# Designing a minibinder against a Pseudoalteromonas globin

Our target is a globin from Pseudoalteromonas. The site we are looking at is mostly helical, with a few loop residues, and it mixes aromatic, small polar and charged side chains.

Here is the target sequence: MESSLFIKYGGFSRIYKVIEKFYDNILKSETLNAHFKHTNMERLIHHQTSFISSLMGGPDYISDEQLAQAHKNLGINLKDWQEMINILSLTFSEQGISEDDAKQVIAKLETKRDFIVCH

And here is our starting minibinder, 94 residues long: MTIKEELVKIVKEKVEKLYEKTGDEKLKEILDANLSVEELDFEVGEFMFENFSSKAFDKAYDKGIEAFEENPELDYEEKILAGLAAAIETILEQ

Predicted starting complex, target first:
Amino acid sequence: MESSLFIKYGGFSRIYKVIEKFYDNILKSETLNAHFKHTNMERLIHHQTSFISSLMGGPDYISDEQLAQAHKNLGINLKDWQEMINILSLTFSEQGISEDDAKQVIAKLETKRDFIVCH
Amino acid sequence: MTIKEELVKIVKEKVEKLYEKTGDEKLKEILDANLSVEELDFEVGEFMFENFSSKAFDKAYDKGIEAFEENPELDYEEKILAGLAAAIETILEQ
């Protein structure tokens, strides 16, 4: 039967590189870059690699409650969310993830929006 | 022994060398846990990220991705294992 998207695309090593590129693109965004001004980007990229891996069918990482706790004071609004989704979609395309597979991952990510968005 | 079983053995031998190098008991836990390919890749990847410099980790994962892509005849799990072996070997050469 079919491998998970995590296995299909090269596991932790590939997803780490995708997330590294994603945050390179985020830091160029005039809308989003201020959110990360004082962030330890290395630690953030690690946590986000683990999170996206779980959305791609890799090992479980974080509960919805833990996700909400991690984001509760960050002030991420719906405009920020949409910009992040757009950048993630573009990054997936640049990194060779098929449109259909990217839509599947983004759909799973959209189910988490209410735990991340403040407003 | 199947190709997948051989590759798991190779990866575990390299994890054991990483244990000898670092002394970190997490690697012993990984070796003892009878992990799936997905779990093994995730746990070893997470360990290498946490315990080596960003430069060393990035180099290792470039080599891992290269090995994954250079073995088109292998199934996806076997390609993961080939990539993981290459990444660990790169760390060990540091």
């Amino acid at each position: 039967m079919e491998s998970s998207l995590f296995i299909k695309y090269g596991g932790f090593s590939r997803i780490y590189k995708v997330i590294e590129k994603f945050y390179d693109n985020i830091l160029k965004s005039e809308t989003l870059n201020a959110h990360f001004k004082h962030t330890n980007m290395e630690r953030l990229i690690h946590h986000q690699t683990s999170f996206i891996s779980s959305l791609m069918g890799g090992p479980d990482y974080i509960s919805d409650e833990q996700l909400a706790q991690a984001h509760k004071n960050l002030g991420i609004n719906l405009k920020d969310w949409q910009e992040m989704i757009n950048i993630l979609s573009l990054t997936f395309s640049e990194q060779g993830i098929s449109e259909d597979d990217a839509k599947q991952v983004i759909a799973k990510l959209e189910t988490k929006r209410d735990f991340i968005v403040c407003h | 022994m199947t190709i997948k079983e051989e590759l798991v053995k190779i990866v575990k031998e390299k994890v054991e060398k990483l244990y000898e190098k670092t002394g970190d008991e997490k690697l012993k836990e990984i070796l003892d846990a009878n992990l799936s390919v997905e779990e093994l890749d995730f746990e070893v990847g997470e360990f290498m990220f946490e315990n080596f410099s960003s430069k060393a980790f990035d180099k290792a994962y470039d080599k891992g991705i290269e090995a994954f892509e250079e073995n088109p005849e292998l199934d996806y799990e076997e390609k993961i294992l080939a990539g993981l072996a290459a990444a660990i070997e790169t760390i060990l050469e540091q």

Every structure and binding effect here is computed with a model, and none is measured. Each variant is built on, and compared with, the best design so far, which I call the reference.

1. Now, when it comes to valine in place of Asp41, predicted binding gets far worse. From binder helix 3, the aspartate hydrogen-bonds to the backbone of target Phe12. Valine's side chain cannot do that, which may be why no reliable complex emerges.

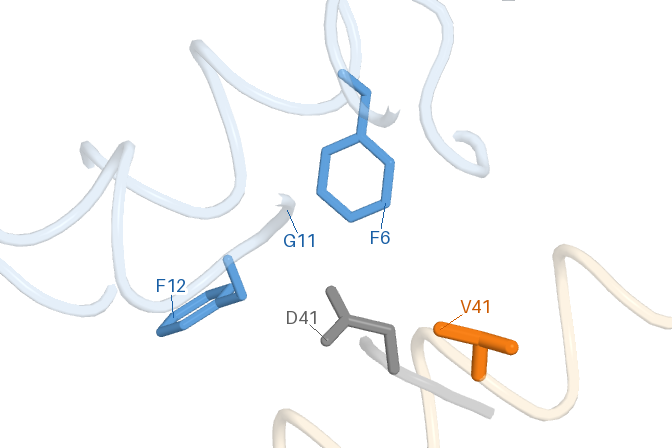
Valine in place of Asp41, with the old side chain gray, the new one orange, and target Phe6, Gly11 and Phe12 blue. Dashes in these pictures mark polar contacts in a single prediction; the description keeps to bonds found in a majority of the models.

2. Bottom line on alanine in place of Glu38: improved predicted binding. This helix 3 position gives up a hydrogen bond to target Ser4 but still rests against Phe6 and Ile7, while binder Glu46 gains a hydrogen bond to target His46. Perhaps those hydrophobic neighbours prefer a methyl group to a charge. This becomes our reference.

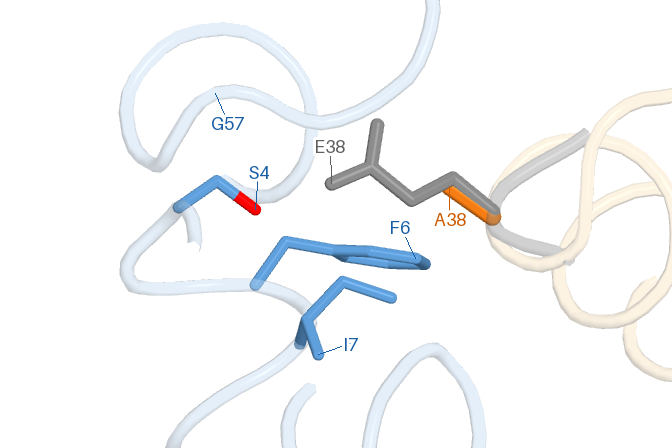
Alanine in place of Glu38, with target Ser4, Phe6 and Ile7.

3. Probably, tyrosine in place of Ala38, serine in place of Gly45 and phenylalanine in place of Ile65 leave the modelled binder holding on far less tightly. In the reference, Ala38 meets target Phe6 and Ile7, Gly45 grazes target Phe12, and Ile65 lies against target Ser13 and Arg14. Added bulk may crowd the interface, but the placement is uncertain and we cannot single out one mutation.

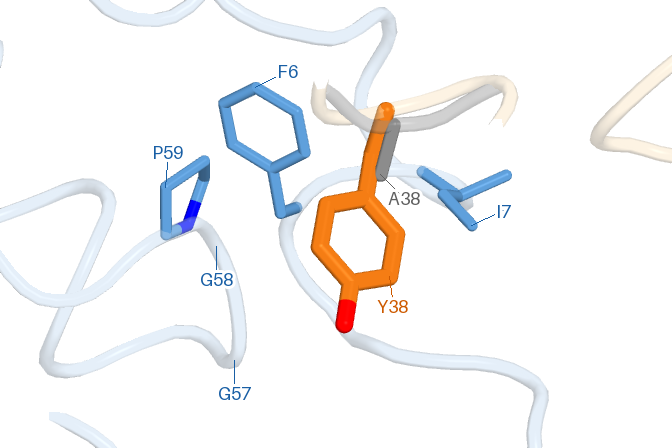
Tyrosine in place of Ala38, with target Phe6, Ile7 and Pro59.

4. With glycine in place of Glu77, computed binding is weaker. Both residues only brush target Ile7, so the contacts don't explain it. Glycine's flexibility might loosen binder helix 5.

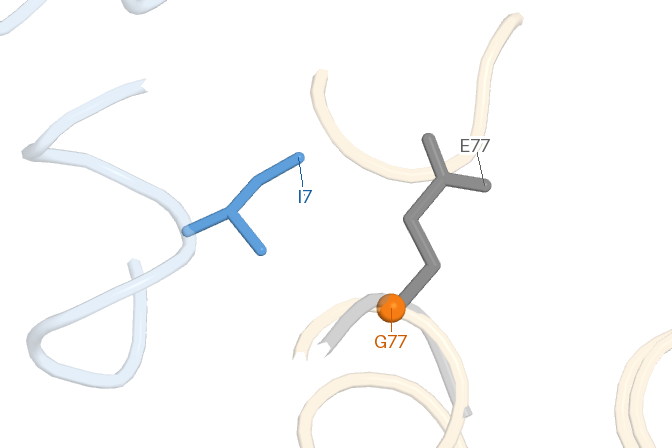
Glycine in place of Glu77, with target Ile7.

5. Tyrosine in place of Asp41, isoleucine in place of Phe42 and tryptophan in place of Tyr76 leave us a far weaker predicted binder, with no dependable pose. At stake are the aspartate's backbone bond, Phe42's seat among target Phe6, Phe12, Ser50, Ser53 and Pro59, and Tyr76's contact with target Ile7 and Lys8. Losing the aspartate could be enough by itself.

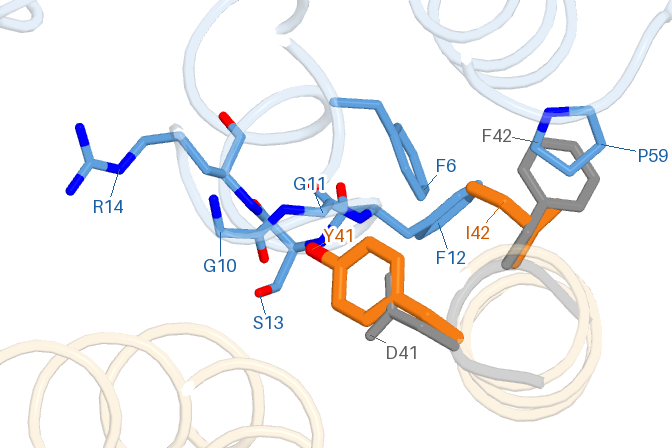
Isoleucine in place of Phe42 and tyrosine in place of Asp41, overlaid on the reference pose, with target Phe6, Phe12 and Pro59.

6. With phenylalanine in place of Glu77, the interaction is expected to be disfavoured. The ring reaches target Ser3 and Ile7, where glutamate hardly made contact, yet the extra packing doesn't pay. Since glycine also loses ground, the glutamate's charge or helix preference may matter.

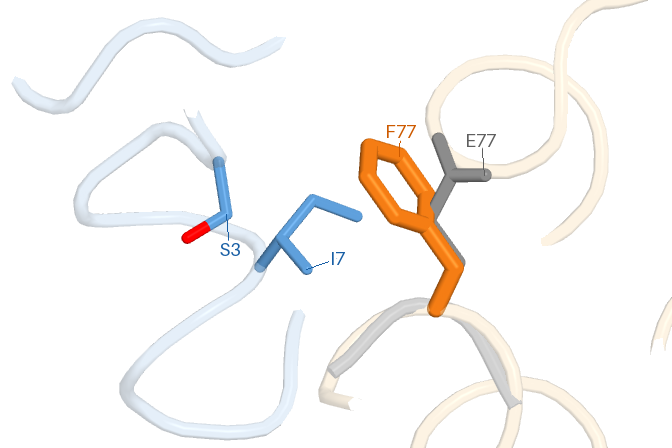
Phenylalanine in place of Glu77, with target Ser3 and Ile7.

7. When it comes to histidine in place of Phe42, predicted binding gets worse. Histidine keeps target Phe12 and Pro59 and hydrogen-bonds to Ser50, but lets go of Phe6 and Ser53. Binder Phe68 also loses target Tyr9. Apparently a polar bond cannot replace the larger ring's hydrophobic packing.

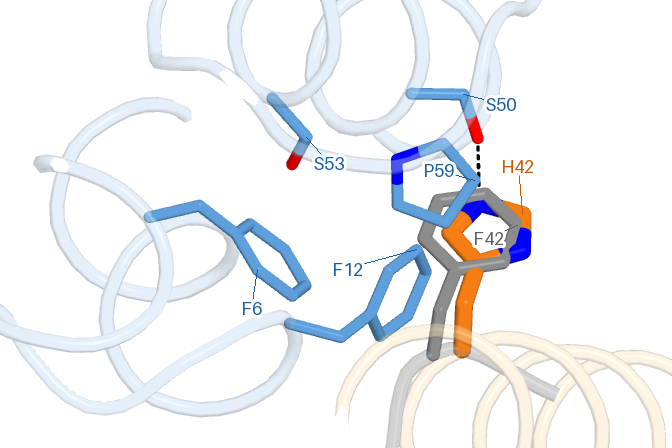
Histidine in place of Phe42, with target Phe6, Phe12, Ser50 and Pro59.

8. Bottom line on isoleucine in place of Asp41: much poorer computed binding. Like valine, it offers the backbone of target Phe12 no hydrogen-bond partner, and the binder cannot be placed with confidence.

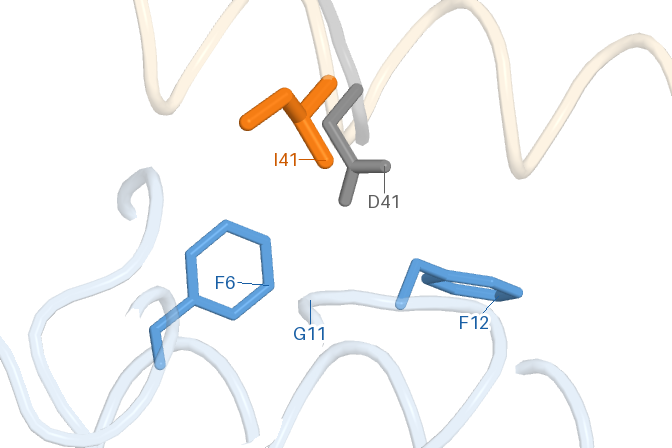
Isoleucine in place of Asp41, with target Phe6, Gly11 and Phe12.

9. Threonine in place of Asp41 is predicted to leave the binder gripping far less tightly. Its hydroxyl can form hydrogen bonds, yet we get no trustworthy complex. So the backbone of target Phe12 seems to need the reach or charge of aspartate's carboxylate.

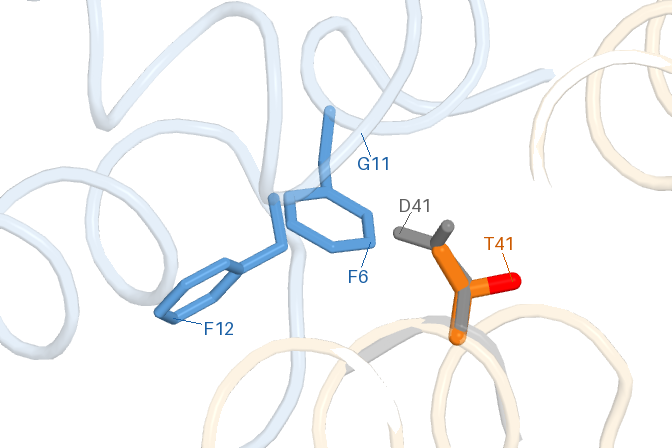
Threonine in place of Asp41, overlaid on the reference pose, with target Phe6, Gly11 and Phe12.

10. After putting leucine in place of Asp41, asparagine in place of Phe49 and aspartate in place of Phe68, modelled binding is far weaker. In the reference, Phe49 covers target Tyr16, Glu42 and His46, and Phe68 covers target Tyr9 and Gly10. The variant finds no convincing pose, but with Asp41 gone too, we cannot tell what either ring is worth.

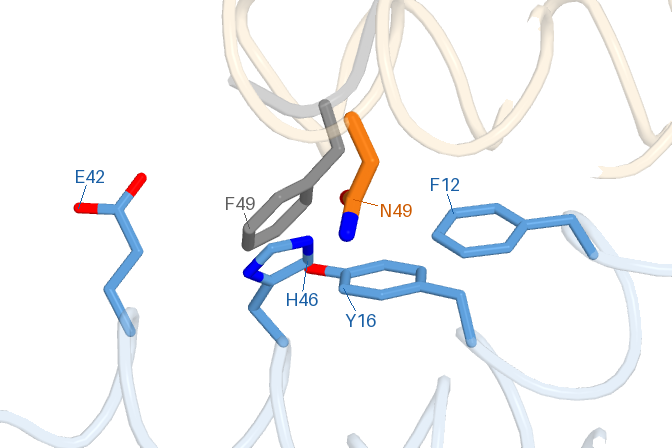
Asparagine in place of Phe49, overlaid on the reference pose, with target Tyr16, Glu42 and His46.

11. Lysine in place of Phe42 leaves us a weaker predicted binder. It keeps target Pro59 and forms a salt bridge with Asp60, but abandons Phe6, Phe12, Ser50 and Ser53. Binder Glu46 now sits near the like charge of target Asp60, and binder Phe68 again loses target Tyr9. As with histidine, a polar contact looks a poor trade for the packing.

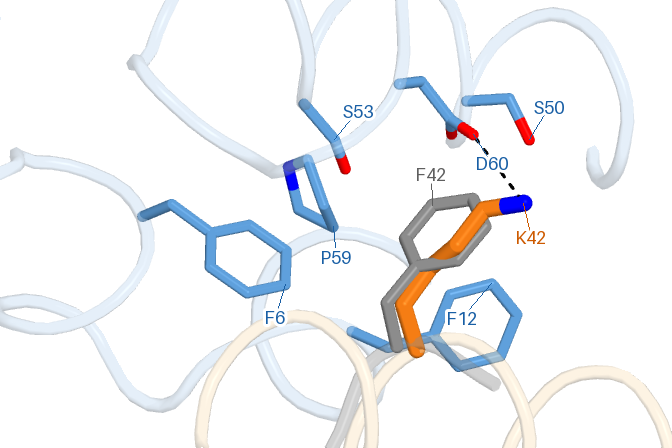
Lysine in place of Phe42, with target Phe6, Phe12, Pro59 and Asp60.

12. With alanine in place of Tyr61, the interaction is expected to be strongly favoured. On binder helix 4, tyrosine lies against target Phe12, Ser13 and Tyr16, whereas alanine meets Ser13, Tyr16 and Lys17. Binder Phe49 now reaches target Phe12, and binder Ile65 reaches target Lys17. Removing the ring plausibly lets the surfaces settle together. This is our new reference.

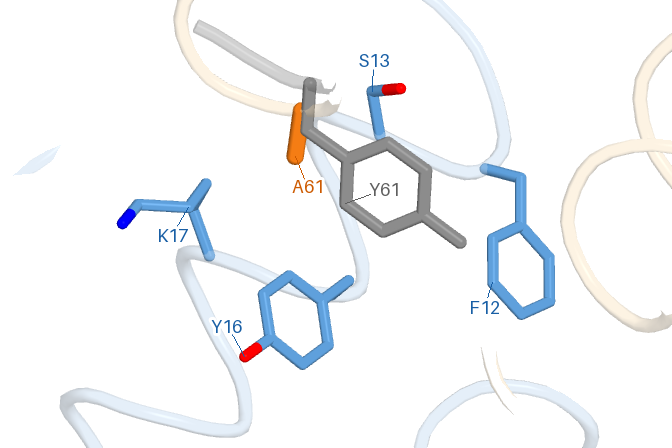
Alanine in place of Tyr61, with target Phe12, Ser13, Tyr16 and Lys17.

13. Now, with lysine in place of Glu50, leucine in place of Ala61 and asparagine in place of Asp62, predicted binding stays about where it was. Leucine keeps alanine's partners, while position 50 loses a hydrogen bond to target His46 and position 62 its salt bridge to target Lys17. Binder Ser54 gains a hydrogen bond to target Glu42, so effects may cancel. The reference stands.

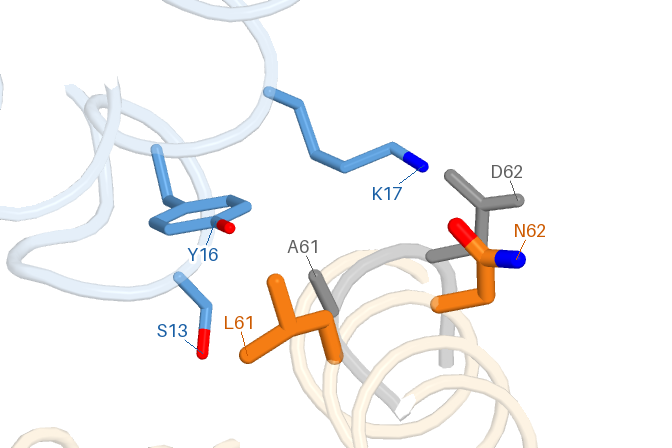
Leucine in place of Ala61 and asparagine in place of Asp62, with target Ser13, Tyr16 and Lys17.

14. Bottom line on methionine in place of Gly45: computed binding essentially unaffected. Glycine only skims target Phe12, while methionine extends from helix 3 onto both Phe12 and Ser13. There seems to be room but little reward for filling it, and glycine stays.

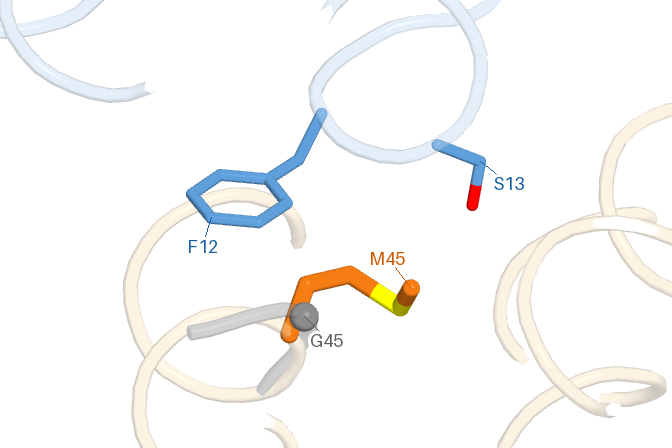
Methionine in place of Gly45, with target Phe12 and Ser13.

15. Probably, lysine in place of Phe57 leaves the modelled binder holding about as tightly. This helix 4 position exchanges packing against target Phe12 and Tyr16 for a salt bridge to target Glu42. The trade looks even, and the reference keeps phenylalanine.

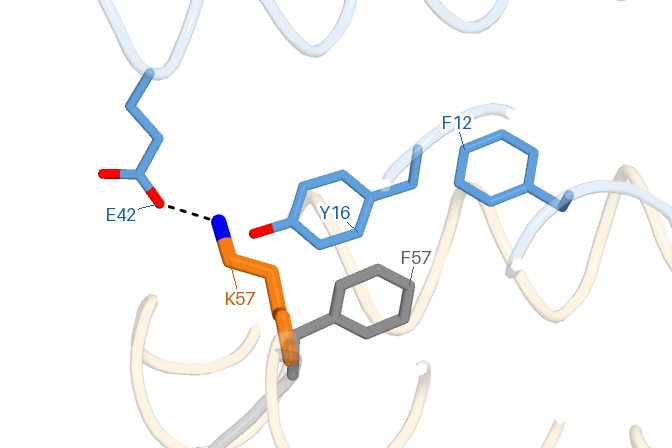
Lysine in place of Phe57, with target Phe12, Tyr16 and Glu42.

16. After putting tyrosine in place of Glu43, leucine in place of Glu50 and leucine in place of Ile80, predicted binding is stronger. Tyr43 meets target Pro59, where glutamate had no steady partner. Leu50 leans on target His46 without the old hydrogen bond, and Leu80, on helix 5, keeps target Ile7 and Gly10. Added hydrophobic contact may help, though no mutation can be credited alone. All three are kept.

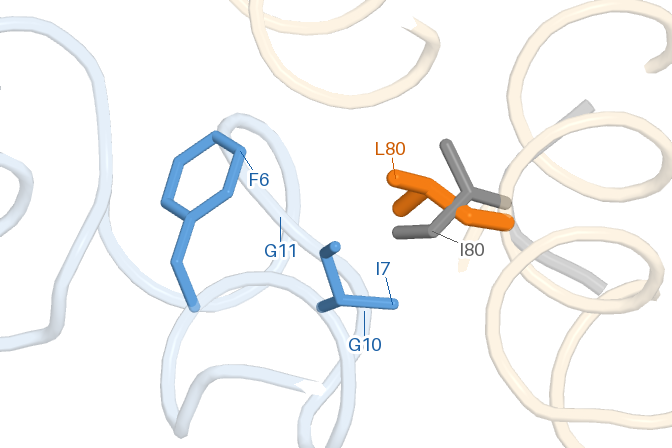
Leucine in place of Ile80, with target Ile7 and Gly10.

So our best design is variant 16, which carries Ala38, Tyr43, Leu50, Ala61 and Leu80 and is predicted to bind far better than the start.

Here is its sequence: MTIKEELVKIVKEKVEKLYEKTGDEKLKEILDANLSVAELDFYVGEFMFLNFSSKAFDKAADKGIEAFEENPELDYEEKLLAGLAAAIETILEQ

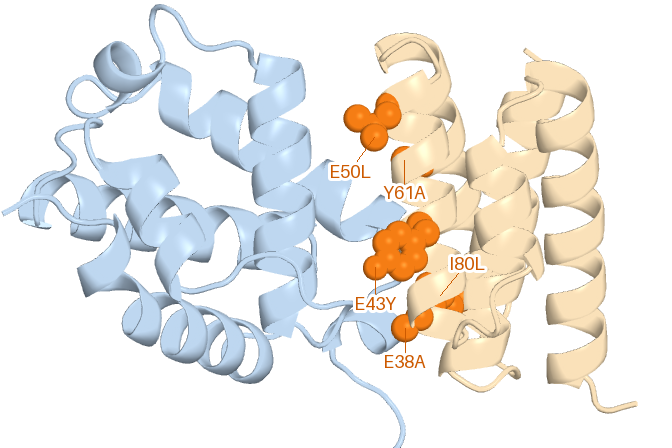
The whole final complex, target pale blue and binder pale orange, with side chains that differ from the start as orange spheres.

What does this target want from a binder? Above all, the predictions favour aspartate at binder position 41, bonded to the backbone of target Phe12, and phenylalanine at 42, nestled among target Phe6, Phe12 and Pro59. They prefer alanine to glutamate at 38 and, strongly, to tyrosine at 61, and they favour Tyr43, Leu50 and Leu80 as a set. Around these, binder Phe49 and Phe68 supply aromatic packing, while binder Asp58, Asp62 and Glu69 pair with target Lys17 or Arg14, though none of these is tested alone. Positions 45 and 57 show some latitude. The predictions argue against replacing Asp41, putting polar or charged residues at 42, and swapping Glu77 for glycine or phenylalanine.